# Fitting a minibinder to the HNS binding protein of Aarhusvirus

The binder covers a broad, mostly helical surface of the HNS binding protein from Aarhusvirus, where aliphatic and aromatic side chains lie among charged ones. It is a 69-residue minibinder with three helices and their flanking loops.

Target sequence: MALTIKQKVSFDVKFVVDSETEQAFESNILEALRDFHAGTRELDGLERHVAIVFLKEGLEAAIRAMIAGLYKGTIKEALLEDLEVASLSPVVVRNV

Starting binder: QNFIKSNEDLREALLDFFSGKYKSSSSSSAKIKLTPEEIEEIIKKALEFLKDRGVDFTEETLRKLFRNA

Here is the predicted structure of the unmutated complex.
């Protein structure tokens, strides 16, 4: 008879974004959306998601979505390379 | 290449996210699941928001944005 062990691992991170960087990110989102409308640019996966979150919930939410997407892409891949596990659930990123 | 490890990494990511410098292959699995009701609400808000900021979108463009996951 074998044991099946499930565990959850969580950790917090804190970042600081200055006003100049916030404003530049918003300008870049608006430019990307304008180019998408004009037909001169495509928005893929995470770019599209971040743009939609920006339109739905605003700039701070878009920044959080970008960070979450970048973490989900890097952490899961790295863990799957180093862990020989039966399963790994999707990475969850939460606001705190 | 590297995940965000510092405020400086985050600043770089924010400034360059839409420039095409970031490979999104590992993050391409991000899916947006919106109900038809949510889509309609977002369209109404987004058209006004973008118009106020000088981006004159059409309803068709917004629906195109939401159409593909």

All structures and binding outcomes here are computer predictions, not measurements. Each mutant is made from the running best, initially the starting binder, and substitutions always refer to the binder.

## The first helix and the loops

Problem: How does the Y22F/N68M mutant stack up against the running best on binding?

Solution: Roughly level, by prediction, so neither substitution is kept. Binder loop residue 22 rests against target Leu70 as either tyrosine or phenylalanine, suggesting that the hydroxyl is dispensable. Met68 lies against target Arg48, which Asn68 only grazes, but the added contact brings no evident benefit.

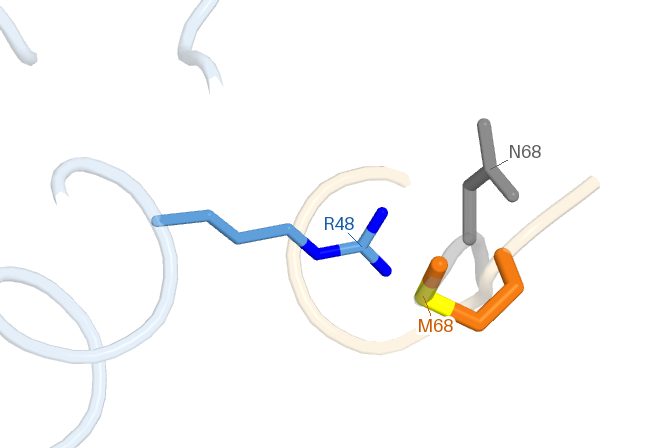
N68M beside target Arg48, with the old side chain gray, the new one orange and the target blue. These views use one predicted model apiece and draw its polar contacts as dashes; some don't hold up in repeat predictions, and the text doesn't count them.

Problem: Is binding impaired by L15N/D56Q?

Solution: No, predicted binding is preserved, and the running best stands. Residue 15, in the binder's first helix, hydrogen-bonds to target Asn28 through its backbone, which either amino acid can supply. Loop residue Gln56 loses the backbone hydrogen bond that Asp56 makes to target His37, apparently at little cost.

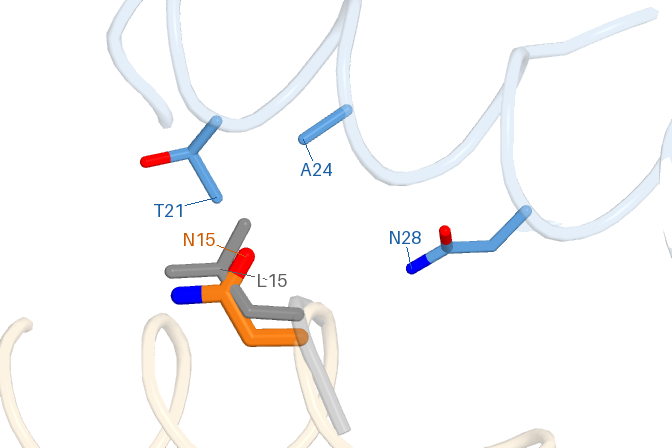
L15N with target Thr21, Ala24 and Asn28.

Problem: Does L14D/Y22L reduce binding to the target?

Solution: Yes, it reduces predicted binding and is dropped. Binder Leu14, in the first helix, nestles among target Val17, Thr21, Phe25, Ile63 and Met66. Asp14 keeps only Phe25 of these, hydrogen-bonding to its backbone and to target Asn28. A carboxylate probably suits this largely nonpolar pocket poorly, although Leu22 also loses the contact with target Leu70.

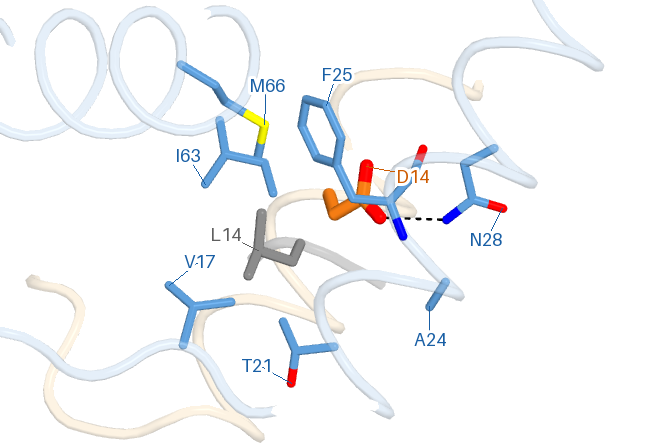
L14D among target Val17, Thr21, Phe25, Asn28, Ile63 and Met66.

## The faces of the three helices

Problem: Does the K64S/L65K mutant retain, exceed or fall short of the binding of the running best?

Solution: It is predicted to fall far short and is discarded. In the binder's third helix, Lys64 and Leu65 both lean on target Phe36, and Leu65 also meets target Ile52. The mutant cannot be placed reliably, so its contacts are unknown. Shortening one side chain and charging the other plausibly spoils this hydrophobic patch.

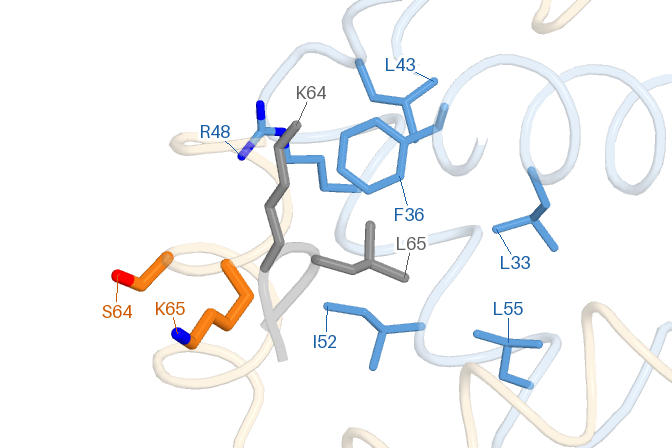
K64S/L65K near target Leu33, Phe36, Arg48 and Ile52.

Problem: How does Y22F/L50R affect this binder compared with the running best?

Solution: It is expected to underperform and is set aside. Leu50, in the binder's second helix, touches target Leu55, whereas Arg50 finds no lasting partner. Phe22 still meets target Leu70 and is tolerated in Y22F/N68M, making the charged replacement for leucine the likelier cause.

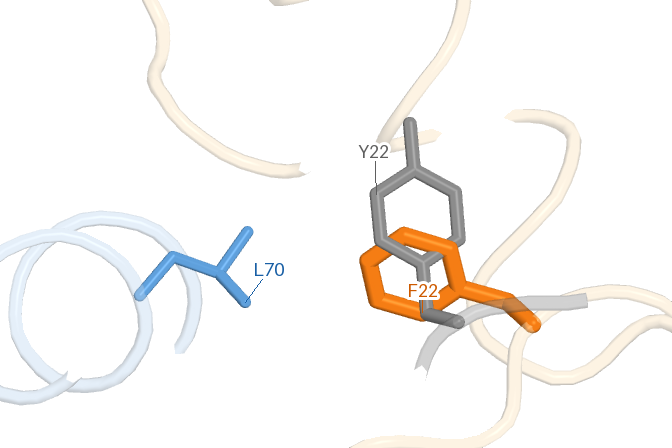
Y22F beside target Leu70.

Problem: Would S6A/F49L help or hurt the interaction with the target?

Solution: Hurt, according to the prediction, so the running best stays. Binder Ser6 only brushes target Phe15, while Phe49 in the second helix meets target Phe54. Losing that aromatic pairing might matter, but the mutant has no dependable modelled placement, leaving the cause open.

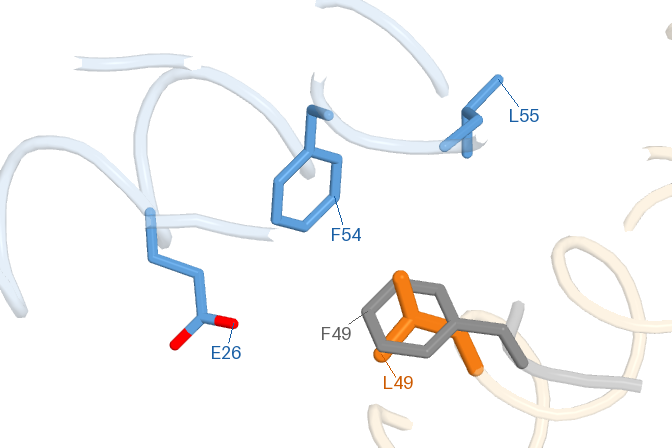
F49L with target Glu26, Phe54 and Leu55.

Problem: How does L10M/L14Y/L65I stack up against the running best?

Solution: Far behind in predicted binding, and it is rejected. Binder Leu10 sits against target Phe15, Val17 and Ile67, next to the pocket that Leu14 fills, while Leu65 covers target Phe36 and Ile52. No trustworthy complex emerges for the mutant. Its replacements remain largely hydrophobic, suggesting that shape matters at one or more of these sites.

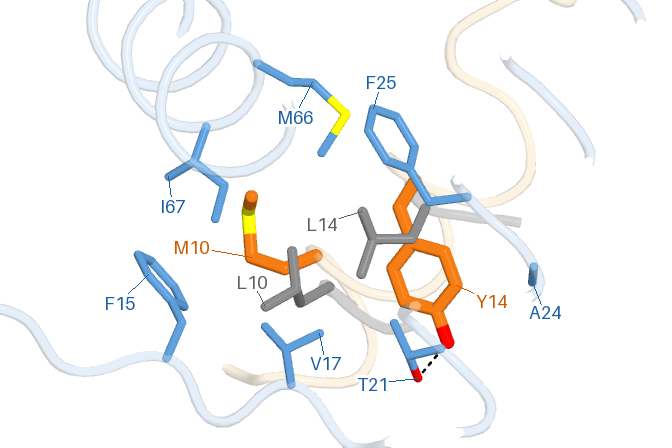
L10M/L14Y among target Phe15, Val17, Phe25, Met66 and Ile67.

## Contacts near the binder's ends

Problem: Is binding impaired by I4P/N68G?

Solution: Not at all; predicted binding is enhanced, and this mutant becomes the running best. Like Ile4, binder Pro4 touches target Phe15 and Tyr71 and makes a backbone hydrogen bond to the latter, but it also reaches target Leu70. Its ring may steady the loop against this nonpolar patch. Residue 68 still only skims target Arg48, though a contribution from glycine cannot be excluded.

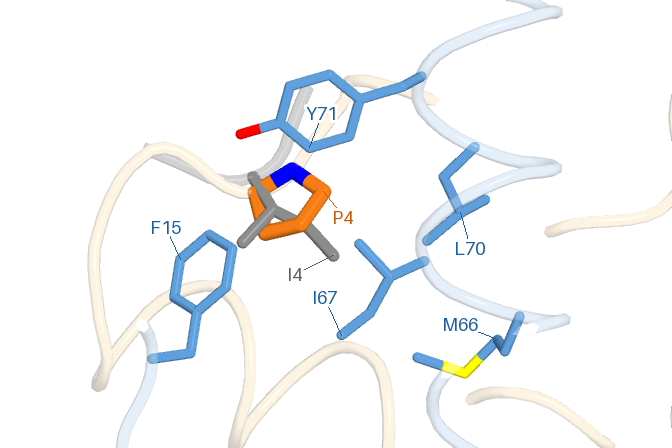
I4P with target Phe15, Leu70 and Tyr71.

Problem: Does S27A/F66L reduce binding to the target?

Solution: No, it increases computed binding, and both substitutions are carried forward. Binder Leu66, in the third helix, keeps the contact with target Ile52 and the backbone hydrogen bond to target Arg48. Loop residue 27 has no stable partner in either form. Binder Thr58 regains a contact with target His37, but the contacts do not clearly explain the gain.

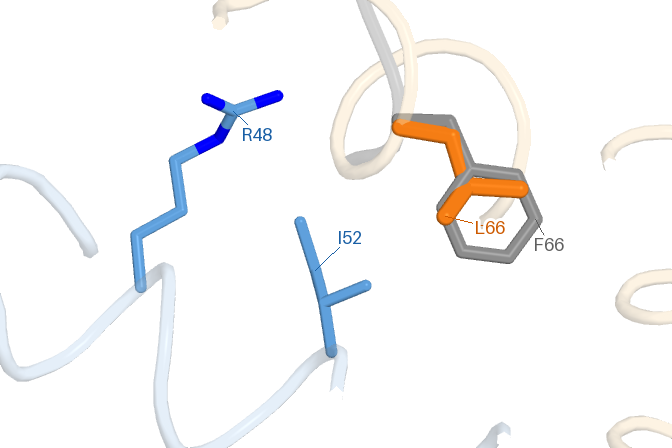
F66L beside target Arg48 and Ile52.

## Along the target from Thr21 to His37

Problem: Does L14H/F57L retain, exceed or fall short of the binding of the running best?

Solution: It falls short in the prediction and is not kept. Binder His14 hydrogen-bonds to target Asn28 but gives up leucine's contacts with target Val17, Thr21 and Ile63. Binder Pro4 also loses its hydrogen bond to target Tyr71. Since Leu57 preserves the contacts with target Leu33 and His37, the polar ring at position 14 is the stronger suspect.

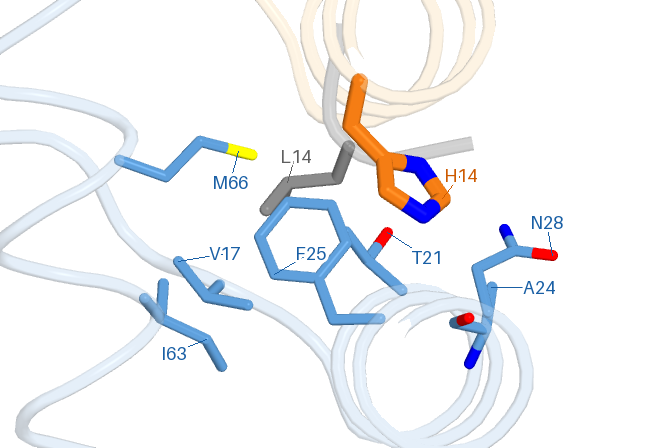
L14H among target Val17, Thr21, Phe25, Asn28, Ile63 and Met66.

Problem: How does F18V/G54A affect this binder compared with the running best?

Solution: It is predicted to underperform by a wide margin and is dropped. Binder Phe18, just past the first helix, spans target Phe25, Asn28, Ile29, Ala32, Arg41, Leu43 and Glu47. Val18 keeps the backbone hydrogen bond to Arg41 but packs against only Asn28 and Ala32, so it is probably too small. Binder Ala54 also loses glycine's backbone hydrogen bond to target Arg34, which may add to the cost.

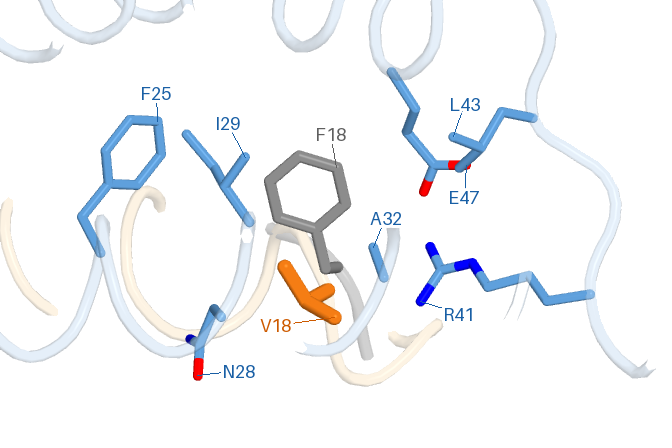
F18V among target Phe25, Asn28, Ile29, Ala32, Arg41, Leu43 and Glu47.

Problem: Would S28E/F49V/F57Y help or hurt the interaction with the target?

Solution: Help, as modelled, and all three substitutions join the running best. Binder Tyr57 keeps the contacts with target Leu33 and His37 and adds a hydrogen bond to the Leu33 backbone, presumably through its hydroxyl. Val49 trades target Phe54 for Leu55, so a ring is not essential at position 49, while Glu28 has no persistent target contact. The new bond is a plausible explanation, but no mutant isolates it.

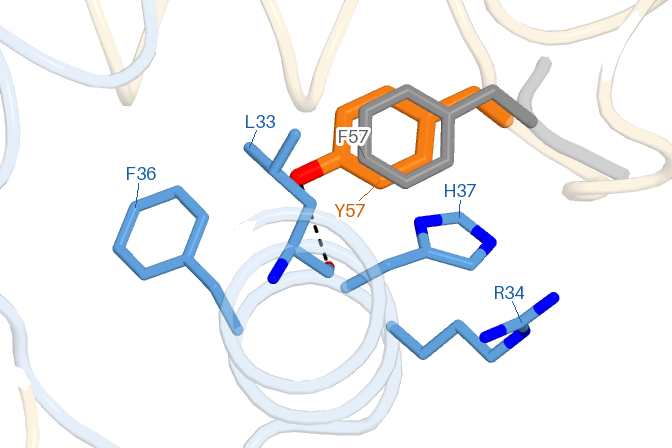
F57Y with target Leu33, Arg34, Phe36 and His37.

Problem: How does the L14Q/R67L mutant stack up against the running best?

Solution: Far behind it, by prediction, so it is discarded. Binder Gln14 hydrogen-bonds to target Asn28 and the backbones of Thr21 and Phe25, yet loses target Val17 and Ile63. Binder Pro4 loses contacts too, and Leu67 merely grazes target Arg48, where Arg67 has no steady partner. Again, polar bonds seem a poor exchange for leucine's nonpolar fit.

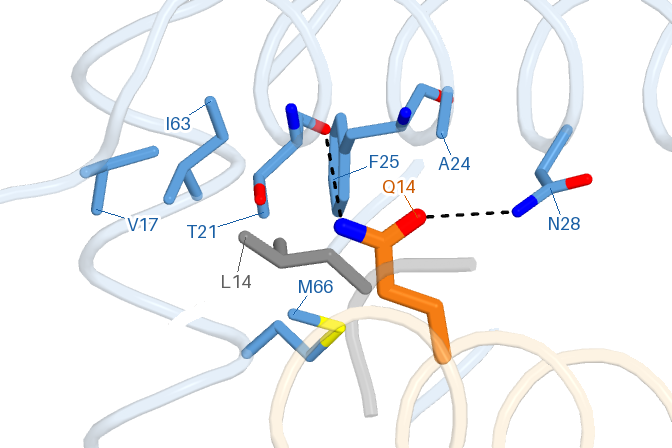
L14Q among target Val17, Thr21, Phe25, Asn28, Ile63 and Met66.

## The connecting loops and neighboring helices

Problem: Is binding impaired by S25P/I32V?

Solution: No, it is predicted to hold, and the running best is unchanged. Unlike Ser25, binder Pro25 settles against target Leu70, Gly73 and Thr74, while Val32 loses isoleucine's faint touch on target His49. The extra loop contacts yield no clear net advantage.

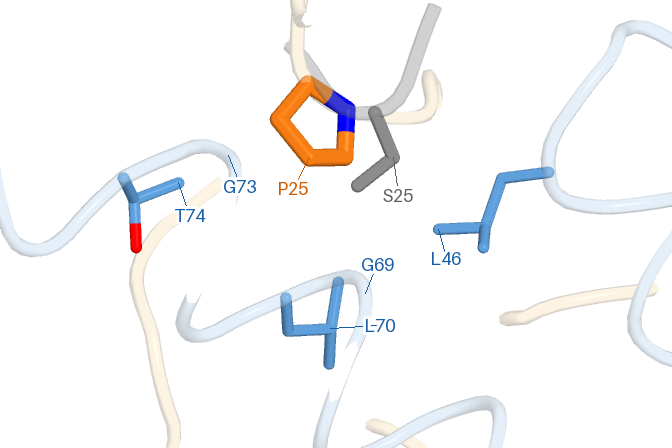
S25P near target Leu70, Gly73 and Thr74.

Problem: Does A13V/I42A/V55E reduce binding to the target?

Solution: Yes, predicted binding drops sharply, and the mutant is rejected. Binder Val13 meets target Met66 more fully than alanine does, Ala42 still touches target Lys56, and Glu55 adds a salt bridge to valine's contact with target Arg34. These contacts do not explain the loss. Disturbed packing within the binder, or the cost of partly burying a charge, might.

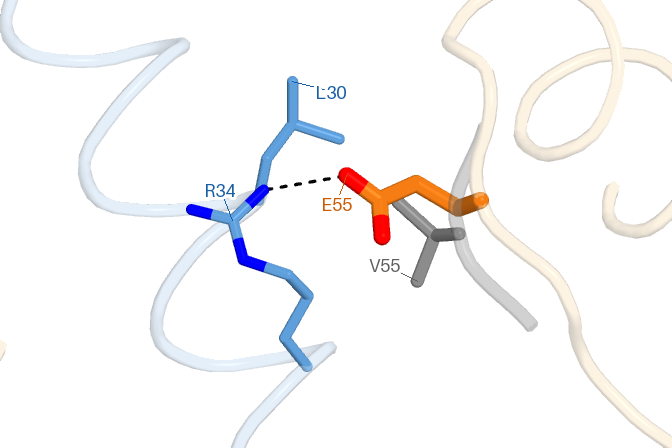
V55E beside target Leu30 and Arg34.

Problem: Does A13Q/A27D/L65A retain, exceed or fall short of the binding of the running best?

Solution: It is computed to fall far short and is not kept. Binder Ala13 and Ala27 have little or no contact with the target, whereas Leu65 fits against target Phe36, Arg48 and Ile52. The mutant's placement is uncertain. Alanine probably leaves that site underfilled, though the other substitutions may contribute.

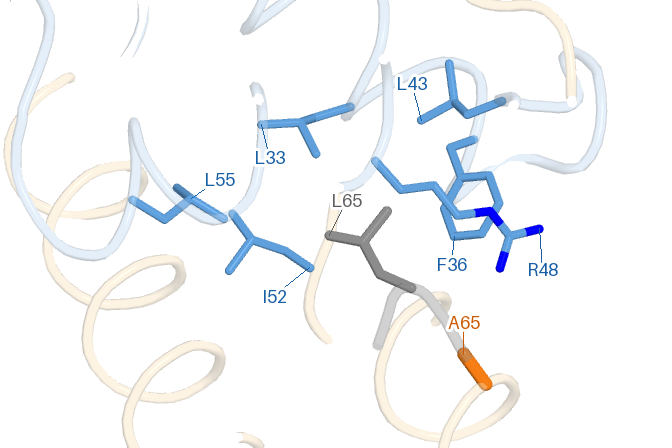
L65A laid onto the earlier design's pose, with target Phe36, Arg48 and Ile52.

## What this target wants from a binder

The overall best design carries I4P/S27A/S28E/F49V/F57Y/F66L/N68G and is predicted to bind far better than the starting binder.

Final sequence: QNFPKSNEDLREALLDFFSGKYKSSSAESAKIKLTPEEIEEIIKKALEVLKDRGVDYTEETLRKLLRGA

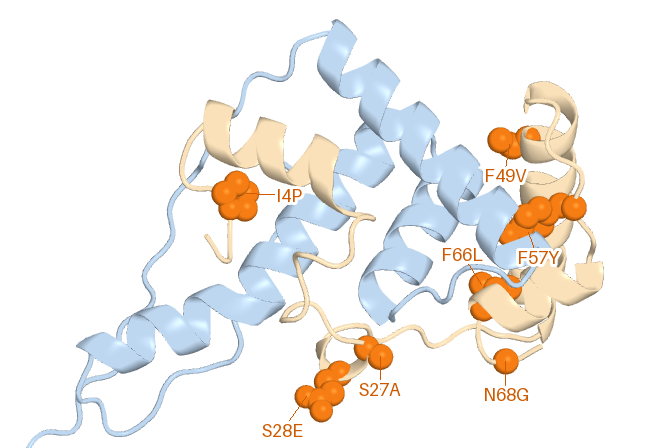
The whole final complex, with the target pale blue, the binder pale orange and side chains that differ from the start as orange spheres.

The predictions favor well-fitted hydrophobic side chains at the main contacts, although every mutant combines substitutions, so single-position lessons are inferences. Binder Leu14 fills the pocket lined by target Val17, Phe25, Ile63 and Met66, flanked by binder Leu10 and Phe17. Position 18 appears to need a large ring to reach from target Ile29 to Leu43. Binder Leu65 suits target Phe36 and Ile52, and binder Leu50 suits target Leu55.

Around these anchors, the favored design has proline at position 4, against target Phe15, Leu70 and Tyr71, and tyrosine at 57, bonded to the backbone of target Leu33. Valine at 49 and leucine at 66 are accommodated, and position 22 accepts tyrosine or phenylalanine.

The predictions disfavor mutants with polar or bulkier residues at 14, a small residue at 18, arginine at 50, or any tested replacement at 65, even isoleucine. They give little reason to trade a nonpolar anchor for an extra hydrogen bond, or to trust a new salt bridge as a sign of improvement.